The target was a DUF3168 domain-containing protein from Xanthomonadaceae: MGGAPMNSPRATLLSSVEAVLTQITTAAGYLTDVGRTFTREPAPVLGETTDACITVIWTRQERATIAALTHTHRLTTFQVIAKVPVSFSDAQARLDAITTDIETAMNAKQAQFPVGFHCPQYQTAEPLIPPQHTVGWIGVCLTYISHIPIHHPAPSSTEHQP

The starting design was a 75-residue minibinder: SLSFEERAEILYEAFQDARRTGKNRYVIQFKYAEFFKNPEDRRFMNKVFENFDELVGMSKEEAFKRLKELEKELS

Predicted starting complex, target first:
Amino acid sequence: MGGAPMNSPRATLLSSVEAVLTQITTAAGYLTDVGRTFTREPAPVLGETTDACITVIWTRQERATIAALTHTHRLTTFQVIAKVPVSFSDAQARLDAITTDIETAMNAKQAQFPVGFHCPQYQTAEPLIPPQHTVGWIGVCLTYISHIPIHHPAPSSTEHQP
Amino acid sequence: SLSFEERAEILYEAFQDARRTGKNRYVIQFKYAEFFKNPEDRRFMNKVFENFDELVGMSKEEAFKRLKELEKELS
């Protein structure tokens, strides 16, 4: 249904980031097709037919760090996380290409985000460490921040004006 | 399928990982997914992570007792 209820600003941020990440395909000029593996599944498993998994989660929300925004926005931290099987002979190169593609895609323009949502800013990239080497993947965790609105407009007003 | 004891050991390691690293519960769940591939194990993992804040601070003995209770709620 195209008329789903309005999500929270945090959910809207994640949906907007999902739209950016799902663009990551070789047909679109990226190094990888990792965008095809995007999932909101909380516990995605690398199976026989899956050569990567990528998702996004928000991890923290705090007072805006820009004075003009303190009454209208919150600084929101989110992480893009990905894993690839180590069984590939080139697993490190694949992970590096995925990381590069995420960085390229997340260099997104303001127009890819709803009014009032600031383009995410890069914070860090770090390895995501598997629990045991026998689990069979290597991963990356990229951290971004964005100032997003405290409140969305009422659900019926986002498509049409009152 | 994993025995209860095997699942509980892995989940306790996940709680310790979260405490040690400070990572968000969903990052931890993402990291540990491959231990819980089959649907029954995944349902148990999901139930456990719904109760994450309660469990993450427990001793091993307390955690195993609570995990057993959660497993029984699913049966």
């Amino acid at each position: 249904m195209g008329g789903a209820p309005m999500n929270s600003p945090r959910a809207t941020l994640l949906s907007s980031v999902e739209a950016v990440l799902t663009q990551i395909t070789t047909a679109a000029g990226y190094l990888t097709d990792v965008g095809r593996t995007f999932t909101r599944e909380p516990a995605p498993v690398l199976g026989e037919t899956t050569d990567a998994c990528i998702t996004v989660i928000w991890t923290r929300q705090e007072r805006a760090t820009i004075a003009a925004l303190t009454h209208t926005h919150r600084l929101t931290t989110f992480q893009v996380i990905a894993k690839v099987p180590v069984s590939f002979s080139d697993a490190q190169a694949r992970l590096d290409a995925i990381t590069t593609d995420i960085e390229t895609a997340m260099n997104a323009k303001q127009a890819q985000f709803p009014v009032g949502f600031h383009c995410p800013q890069y914070q860090t990239a770090e390895p995501l460490i598997p629990p045991q080497h026998t689990v069979g993947w290597i991963g990356v965790c990229l951290t971004y921040i964005s100032h997003i609105p405290i409140h969305h407009p009422a659900p019926s007003s986002t498509e049409h004006q009152p | 399928s994993l025995s209860f004891e095997e699942r509980a050991e892995i989940l306790y390691e996940a709680f310790q990982d979260a405490r040690r690293t400070g990572k968000n519960r969903y990052v931890i769940q993402f990291k540990y997914a491959e231990f819980f591939k089959n649907p029954e194990d995944r349902r148990f993992m999901n139930k456990v992570f719904e109760n994450f804040d309660e469990l993450v601070g427990m001793s091993k003995e307390e955690a195993f007792k609570r995990l057993k209770e959660l497993e029984k709620e699913l049966s």

The site on the target was a patch of strands, including T55, I57, I81, K83 and W137, bordered by loop residues E41 to L46 and L128 to V135. All structures and binding effects described here were predicted by computation, and none was measured.

The binder met this surface mainly with helix 2. Its F30 lay against target P44, T55, I81, A82, K83 and L128, and its E34 formed a salt bridge with target K83. Binder K31, Y32 and F35 gathered around target P131, while binder Y26 and V27 rested on target I57. Each mutant was made from, and compared with, the best design so far, called the incumbent.

## Mutant 1: F30R/Y32F

F30R/Y32F was predicted to weaken binding severely, and the starting design remained the incumbent. The mutant could not be placed reliably on the target. Arginine would put a charge where the binder's F30 ring had occupied a largely nonpolar patch, next to the like charge of target K83. That seems more disruptive than removing a hydroxyl from the ring on target P131, but the edits were not separated.

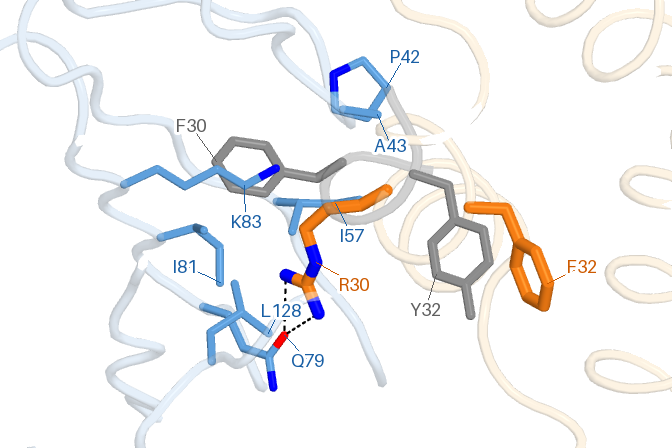
F30R/Y32F, with old side chains in gray, new ones in orange, and target P42, A43, I57, Q79, I81, K83 and L128 in blue. Each close-up shows one of several predicted models, with close polar atoms joined by dashes; a bond that most other predictions lack is treated as absent in the text.

## Mutant 2: Q29R/N46H

Q29R/N46H was predicted to strengthen binding, and both edits were carried forward. Binder Q29 had touched target P42, and the longer arginine reached A43 as well. In helix 3, binder N46 had made no lasting contact, whereas histidine grazed target E41, P42 and A43. Binder M45 also settled against target A43, and binder N24 exchanged its contact with target T59 for a hydrogen bond to Q79. Fuller coverage of the target's P42 loop may explain the gain, with either edit contributing.

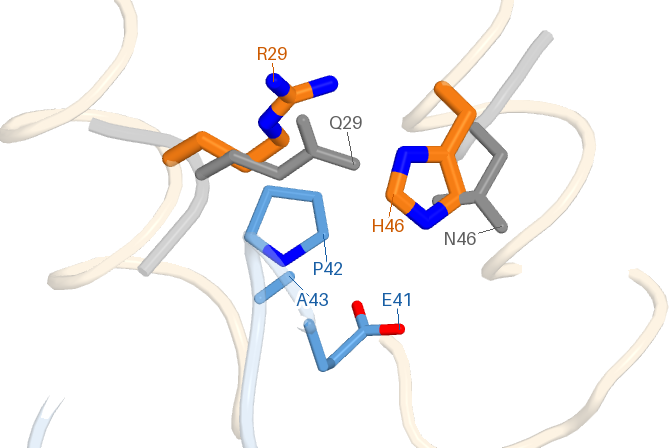
Q29R/N46H beside target E41, P42 and A43.

## Mutant 3: E13N/F35V

E13N/F35V was predicted to destabilize the complex and was dropped. Binder F35, in helix 2, had covered target P131, Q132 and V135, but valine held none of them. In helix 1, asparagine lost the faint contact that binder E13 had made with target P131 and Q132. Binder N24 regained target T59. Both new side chains were probably too short to reach the target's P131 loop.

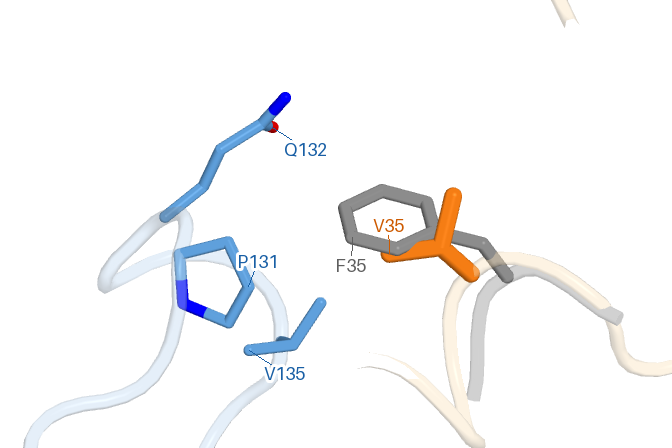
F35V with target P131, Q132 and V135.

## Mutant 4: F30W/K37R

The pair F30W/K37R was predicted to stabilize the complex and became the incumbent. Tryptophan kept the phenylalanine's contacts, including the backbone hydrogen bond to target K83, and added target C53. In the loop after helix 2, binder R37 lay on target V45 as the lysine had. Binder N24 shifted from target Q79 back to T59. The larger ring may have filled the nonpolar patch better, although a contribution from the arginine could not be excluded.

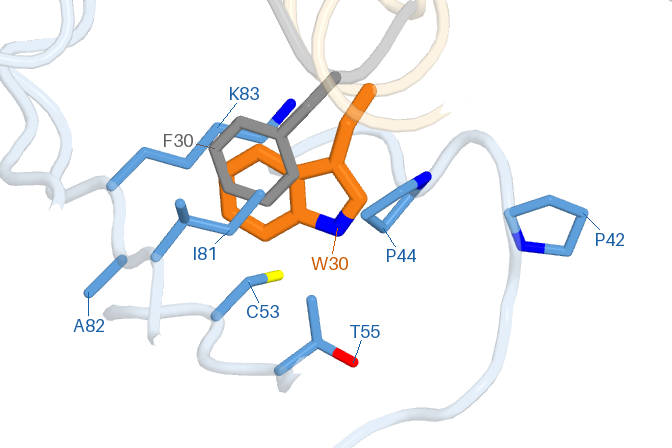
F30W among target P42, P44, C53, T55, I81, A82 and K83.

## Mutant 5: F35L

On its own, F35L was predicted to strengthen binding, and it was kept. Leucine retained target P131 and V135 and touched H133 in place of Q132. Helix 1 also engaged, with binder I10 meeting target H133 and binder E13 lying against target Q132 and hydrogen bonding to its backbone. Leucine is longer than valine and less bulky than phenylalanine, so it plausibly reached this loop while leaving room for helix 1 to approach.

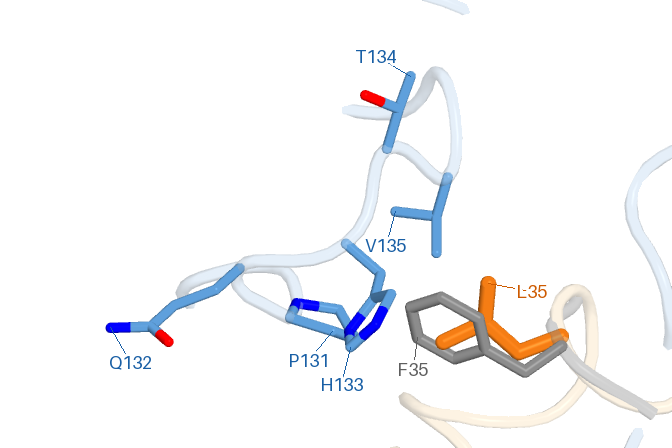
F35L alongside target P131, Q132, H133, T134 and V135.

## Mutant 6: R7K/E34N

R7K/E34N was predicted to weaken binding greatly and was discarded. Binder position 7, in helix 1, had no stable contact with either side chain. At binder position 34, asparagine kept the hydrogen bond to the backbone of target L46 and added one to that of V135. However, the salt bridge to target K83 became a neutral hydrogen bond, and the hydrogen bond to target W137 disappeared. Elsewhere, binder W30 gained target P42 and binder I10 lost target H133. Losing the carboxylate was the likeliest cost.

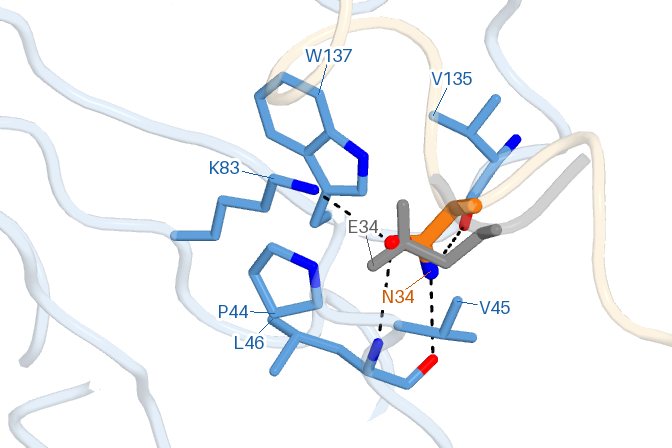
E34N with target P44, V45, L46, K83, V135 and W137.

## Mutant 7: E13M/R37Y

E13M/R37Y was predicted to destabilize the complex sharply, so the incumbent stood. No dependable bound arrangement emerged. Binder E13 had hydrogen bonded to target H133 and the backbone of Q132, which a methionine side chain could hardly reproduce. Binder R37 had only brushed target V45 and L46. This suggests that the polar contacts mattered, though the tyrosine may also have been unwelcome.

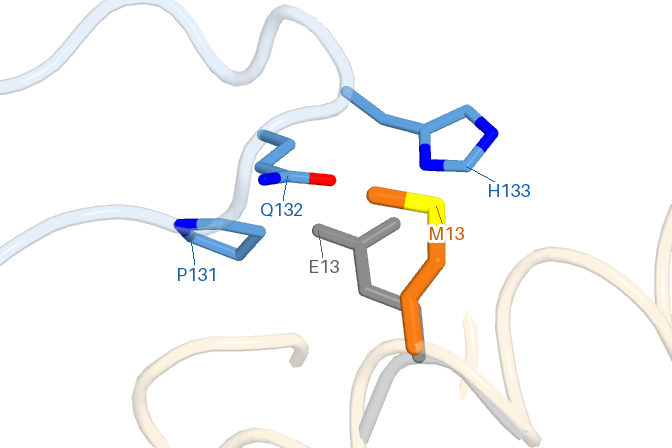
E13M laid onto the earlier design's pose, near target P131, Q132 and H133.

## Mutant 8: A33I

The single edit A33I was predicted to weaken binding drastically and was not kept. Binder A33, in helix 2, had sat against target A43 and P44, and with isoleucine the binder's placement became uncertain. There was probably room for a methyl group here but not for a branched side chain.

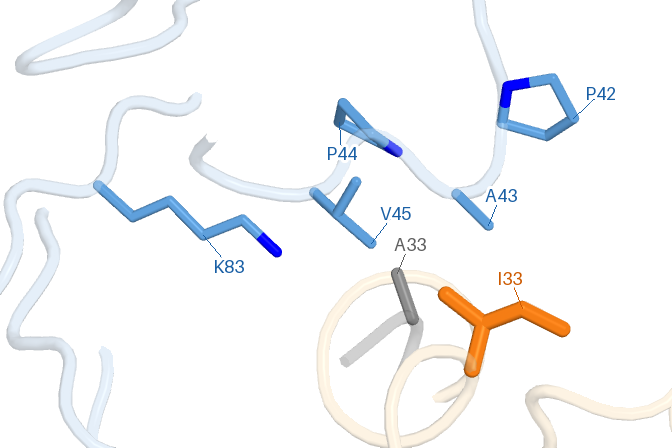
A33I with target P42, A43, P44, V45 and K83.

## Mutant 9: N24K/K31Y

With N24K/K31Y, binding was predicted to weaken greatly, and the incumbent was retained. Binder K31 had lain along target L128 and W137 while hydrogen bonding to the backbone of I129, a job suited to a flexible chain with an amine tip. A rigid tyrosine may have been unable to do both. Binder N24, in the loop before helix 2, had touched target T59. Without a trustworthy model of the complex, the blame could not be apportioned.

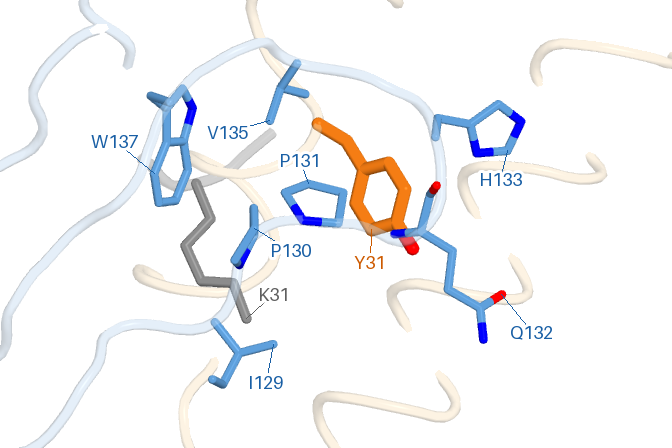
K31Y laid onto the earlier design's pose, with target I129 to H133, V135 and W137.

## Mutant 10: W30Y/E34V

W30Y/E34V was predicted to destabilize the complex severely and was set aside. Its contacts could not be assigned with confidence. Tyrosine offered a smaller, hydroxyl-bearing ring to the patch around target I81, and valine could replace neither the salt bridge to target K83 nor the hydrogen bonds to L46 and W137. Either change might have undermined the center of the interface.

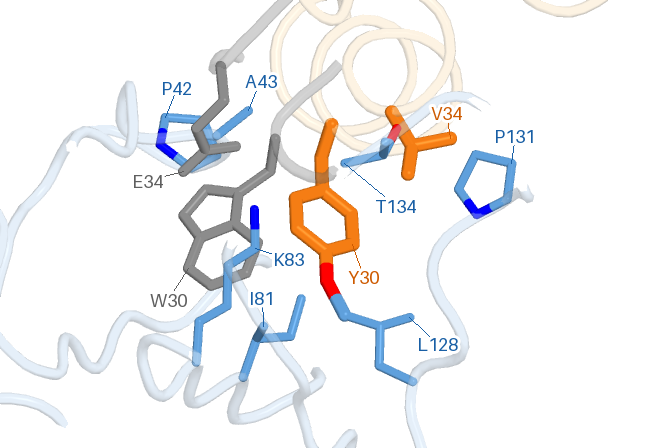
W30Y/E34V with target P42, A43, I81, K83, L128, P131 and T134.

## Mutant 11: W30F/K31M

W30F/K31M was predicted to weaken binding, and neither edit was adopted. Phenylalanine touched the same target residues as tryptophan, even C53, so that contact did not distinguish the rings. Methionine preserved the lysine's packing against target L128 and W137 but lost the hydrogen bond to the I129 backbone, and binder E13 let go of target Q132 and H133. New contacts from binder N24, V27 and R29 to target Q79, L128 and A43, respectively, apparently did not make up for the looser hold on that loop.

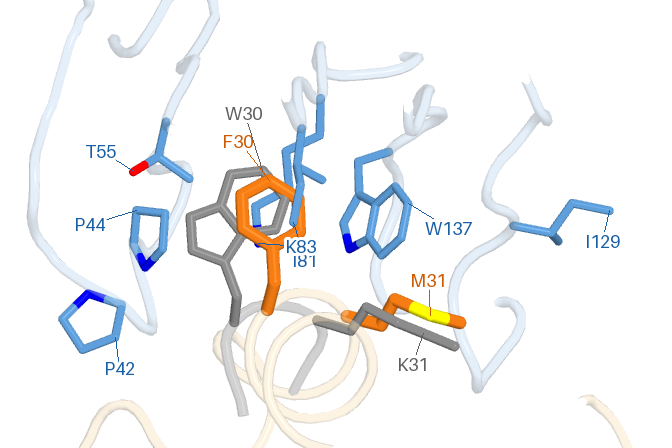
W30F/K31M among target P42, P44, T55, I81, K83, I129 and W137.

## Mutant 12: K31P/R42H

K31P/R42H was predicted to destabilize the complex greatly, leaving the incumbent in place. No convincing binding mode was found. Proline removed the amine that had reached target I129 and may have distorted helix 2. In helix 3, binder R42 had formed a salt bridge with target E41 and had both touched A43 and hydrogen bonded to its backbone. A shorter, mostly neutral histidine was unlikely to do the same.

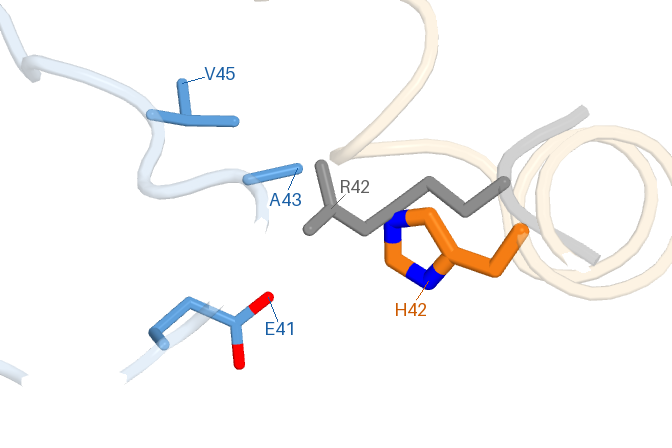
R42H laid onto the earlier design's pose, beside target E41, A43 and V45.

## Mutant 13: N24W/V27F

N24W/V27F was predicted to weaken binding by a wide margin and was rejected. Binder N24 and V27 had rested on target T59 and I57, respectively, along one strand. The aromatic replacements may have been too bulky to let helix 2 lie against it, though the modelled complex was too uncertain to show this.

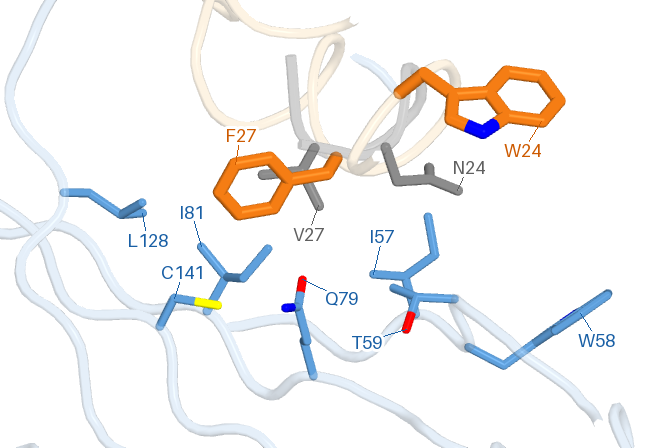
N24W/V27F with target I57, W58, T59, Q79, I81, L128 and C141.

## Mutant 14: R29L/K31L

Together, R29L/K31L were predicted to destabilize the complex severely, and the incumbent was unchanged. The mutant had no well-defined position on the target. Binder R29 had only skimmed target P42 and A43 in the incumbent, so suspicion fell more on binder position 31. Like methionine, leucine there had no side-chain donor for the backbone of target I129, and its branching may also have fitted poorly against L128 and W137.

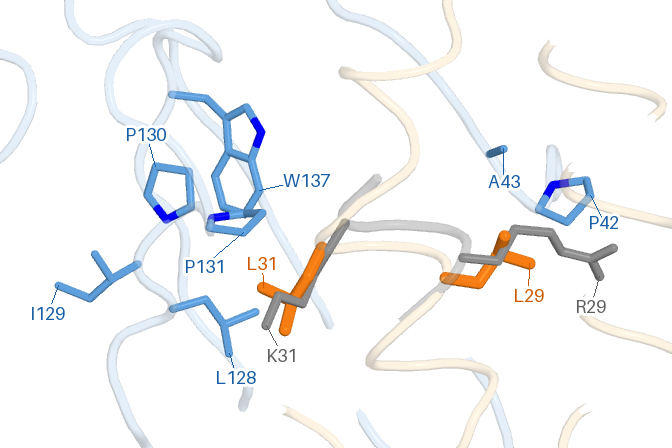
R29L/K31L with target P42, A43, L128 to P131 and W137.

## Mutant 15: N24I/L35M

N24I/L35M was predicted to weaken binding sharply and went no further. Isoleucine replaced a polar loop residue beside target T59, and methionine replaced the leucine against target P131, H133 and V135. The new contacts could not be established, and the old ones did not explain so large a loss from fairly modest changes.

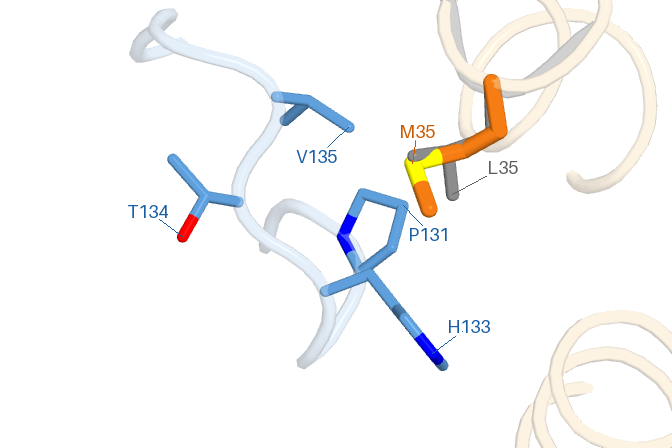
L35M laid onto the earlier design's pose, with target P131, H133, T134 and V135.

## Mutant 16: V27W

V27W alone was predicted to destabilize the complex greatly and was discarded. The compact valine in helix 2 had sat on target I57, whereas the tryptophan mutant could not be reliably positioned. Crowding was the natural inference, and it would also fit the earlier mutant carrying V27F.

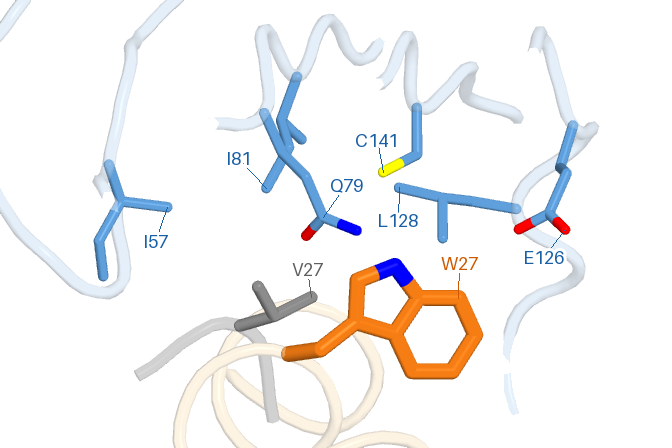
V27W with target I57, Q79, I81, E126, L128 and C141.

## Mutant 17: K23N/R29M

K23N/R29M was predicted to weaken binding severely and was not carried forward. Binder K23, in the loop before helix 2, had formed a salt bridge with target E126, while asparagine made no persistent contact. Methionine lay more firmly on target P42 and A43 than the arginine had. Binder W30 and L35 gained target I54 and Q132, respectively, but binder I10 lost target H133 and binder E13 lost target Q132. The added packing seemingly could not offset the missing charge pair and the looser helix 1.

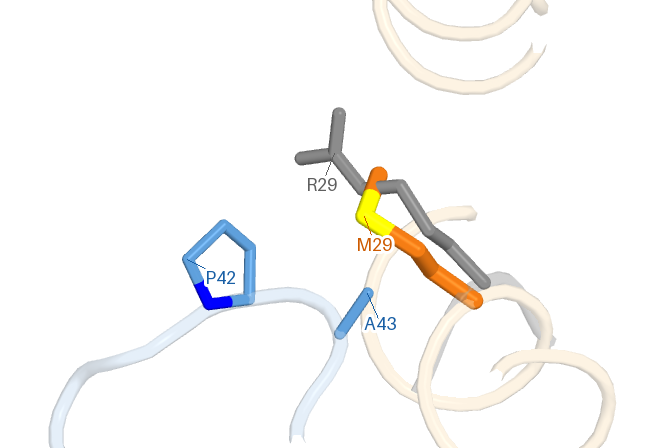
R29M beside target P42 and A43.

## The resulting design

The best design overall carried Q29R/F30W/F35L/K37R/N46H: SLSFEERAEILYEAFQDARRTGKNRYVIRWKYAELFRNPEDRRFMHKVFENFDELVGMSKEEAFKRLKELEKELS

Together these edits were predicted to strengthen binding greatly over the start, and the interface was modelled with confidence.

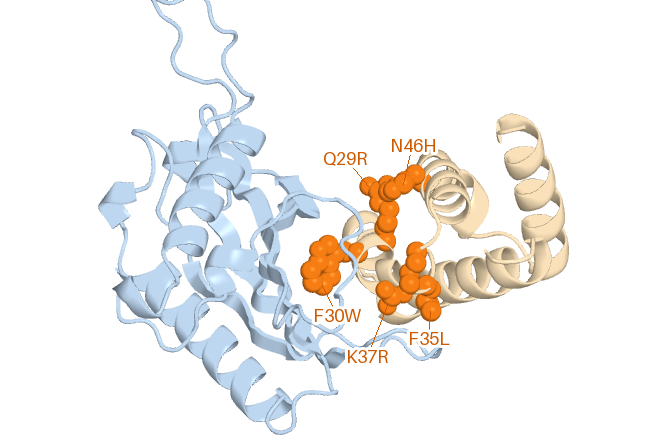
The whole final complex, with the target in pale blue, the binder in pale orange, and side chains that differ from the start as orange spheres.

## What the target wants from a binder

The predictions favored an interface carried by binder helix 2. At its center were a large aromatic at position 30, tryptophan in the best design, on the patch around target I81, and a glutamate at 34 to pair with target K83 and hydrogen bond to L46 and W137. Lysine suited binder position 31, combining nonpolar packing with a hydrogen bond to the target I129 backbone. Leucine was preferred to phenylalanine at binder position 35, while positions 27 and 33 did best with compact valine and alanine.

Around that helix, the favored design paired binder K23 with target E126, binder R42 with target E41, and binder E13 with target Q132 and H133. It also kept binder N24 and included R29, R37 and H46 at the rim. These preferences, like those at 30, 31 and 34, came from paired edits and were individually less certain.

The predictions argued most directly against bulk at binder positions 27 and 33. They also disfavored designs that put a charge or hydroxyl at 30, shortened 35 to valine, or gave up the salt bridges and the hydrogen bonds to the target's loops, even when new packing appeared elsewhere.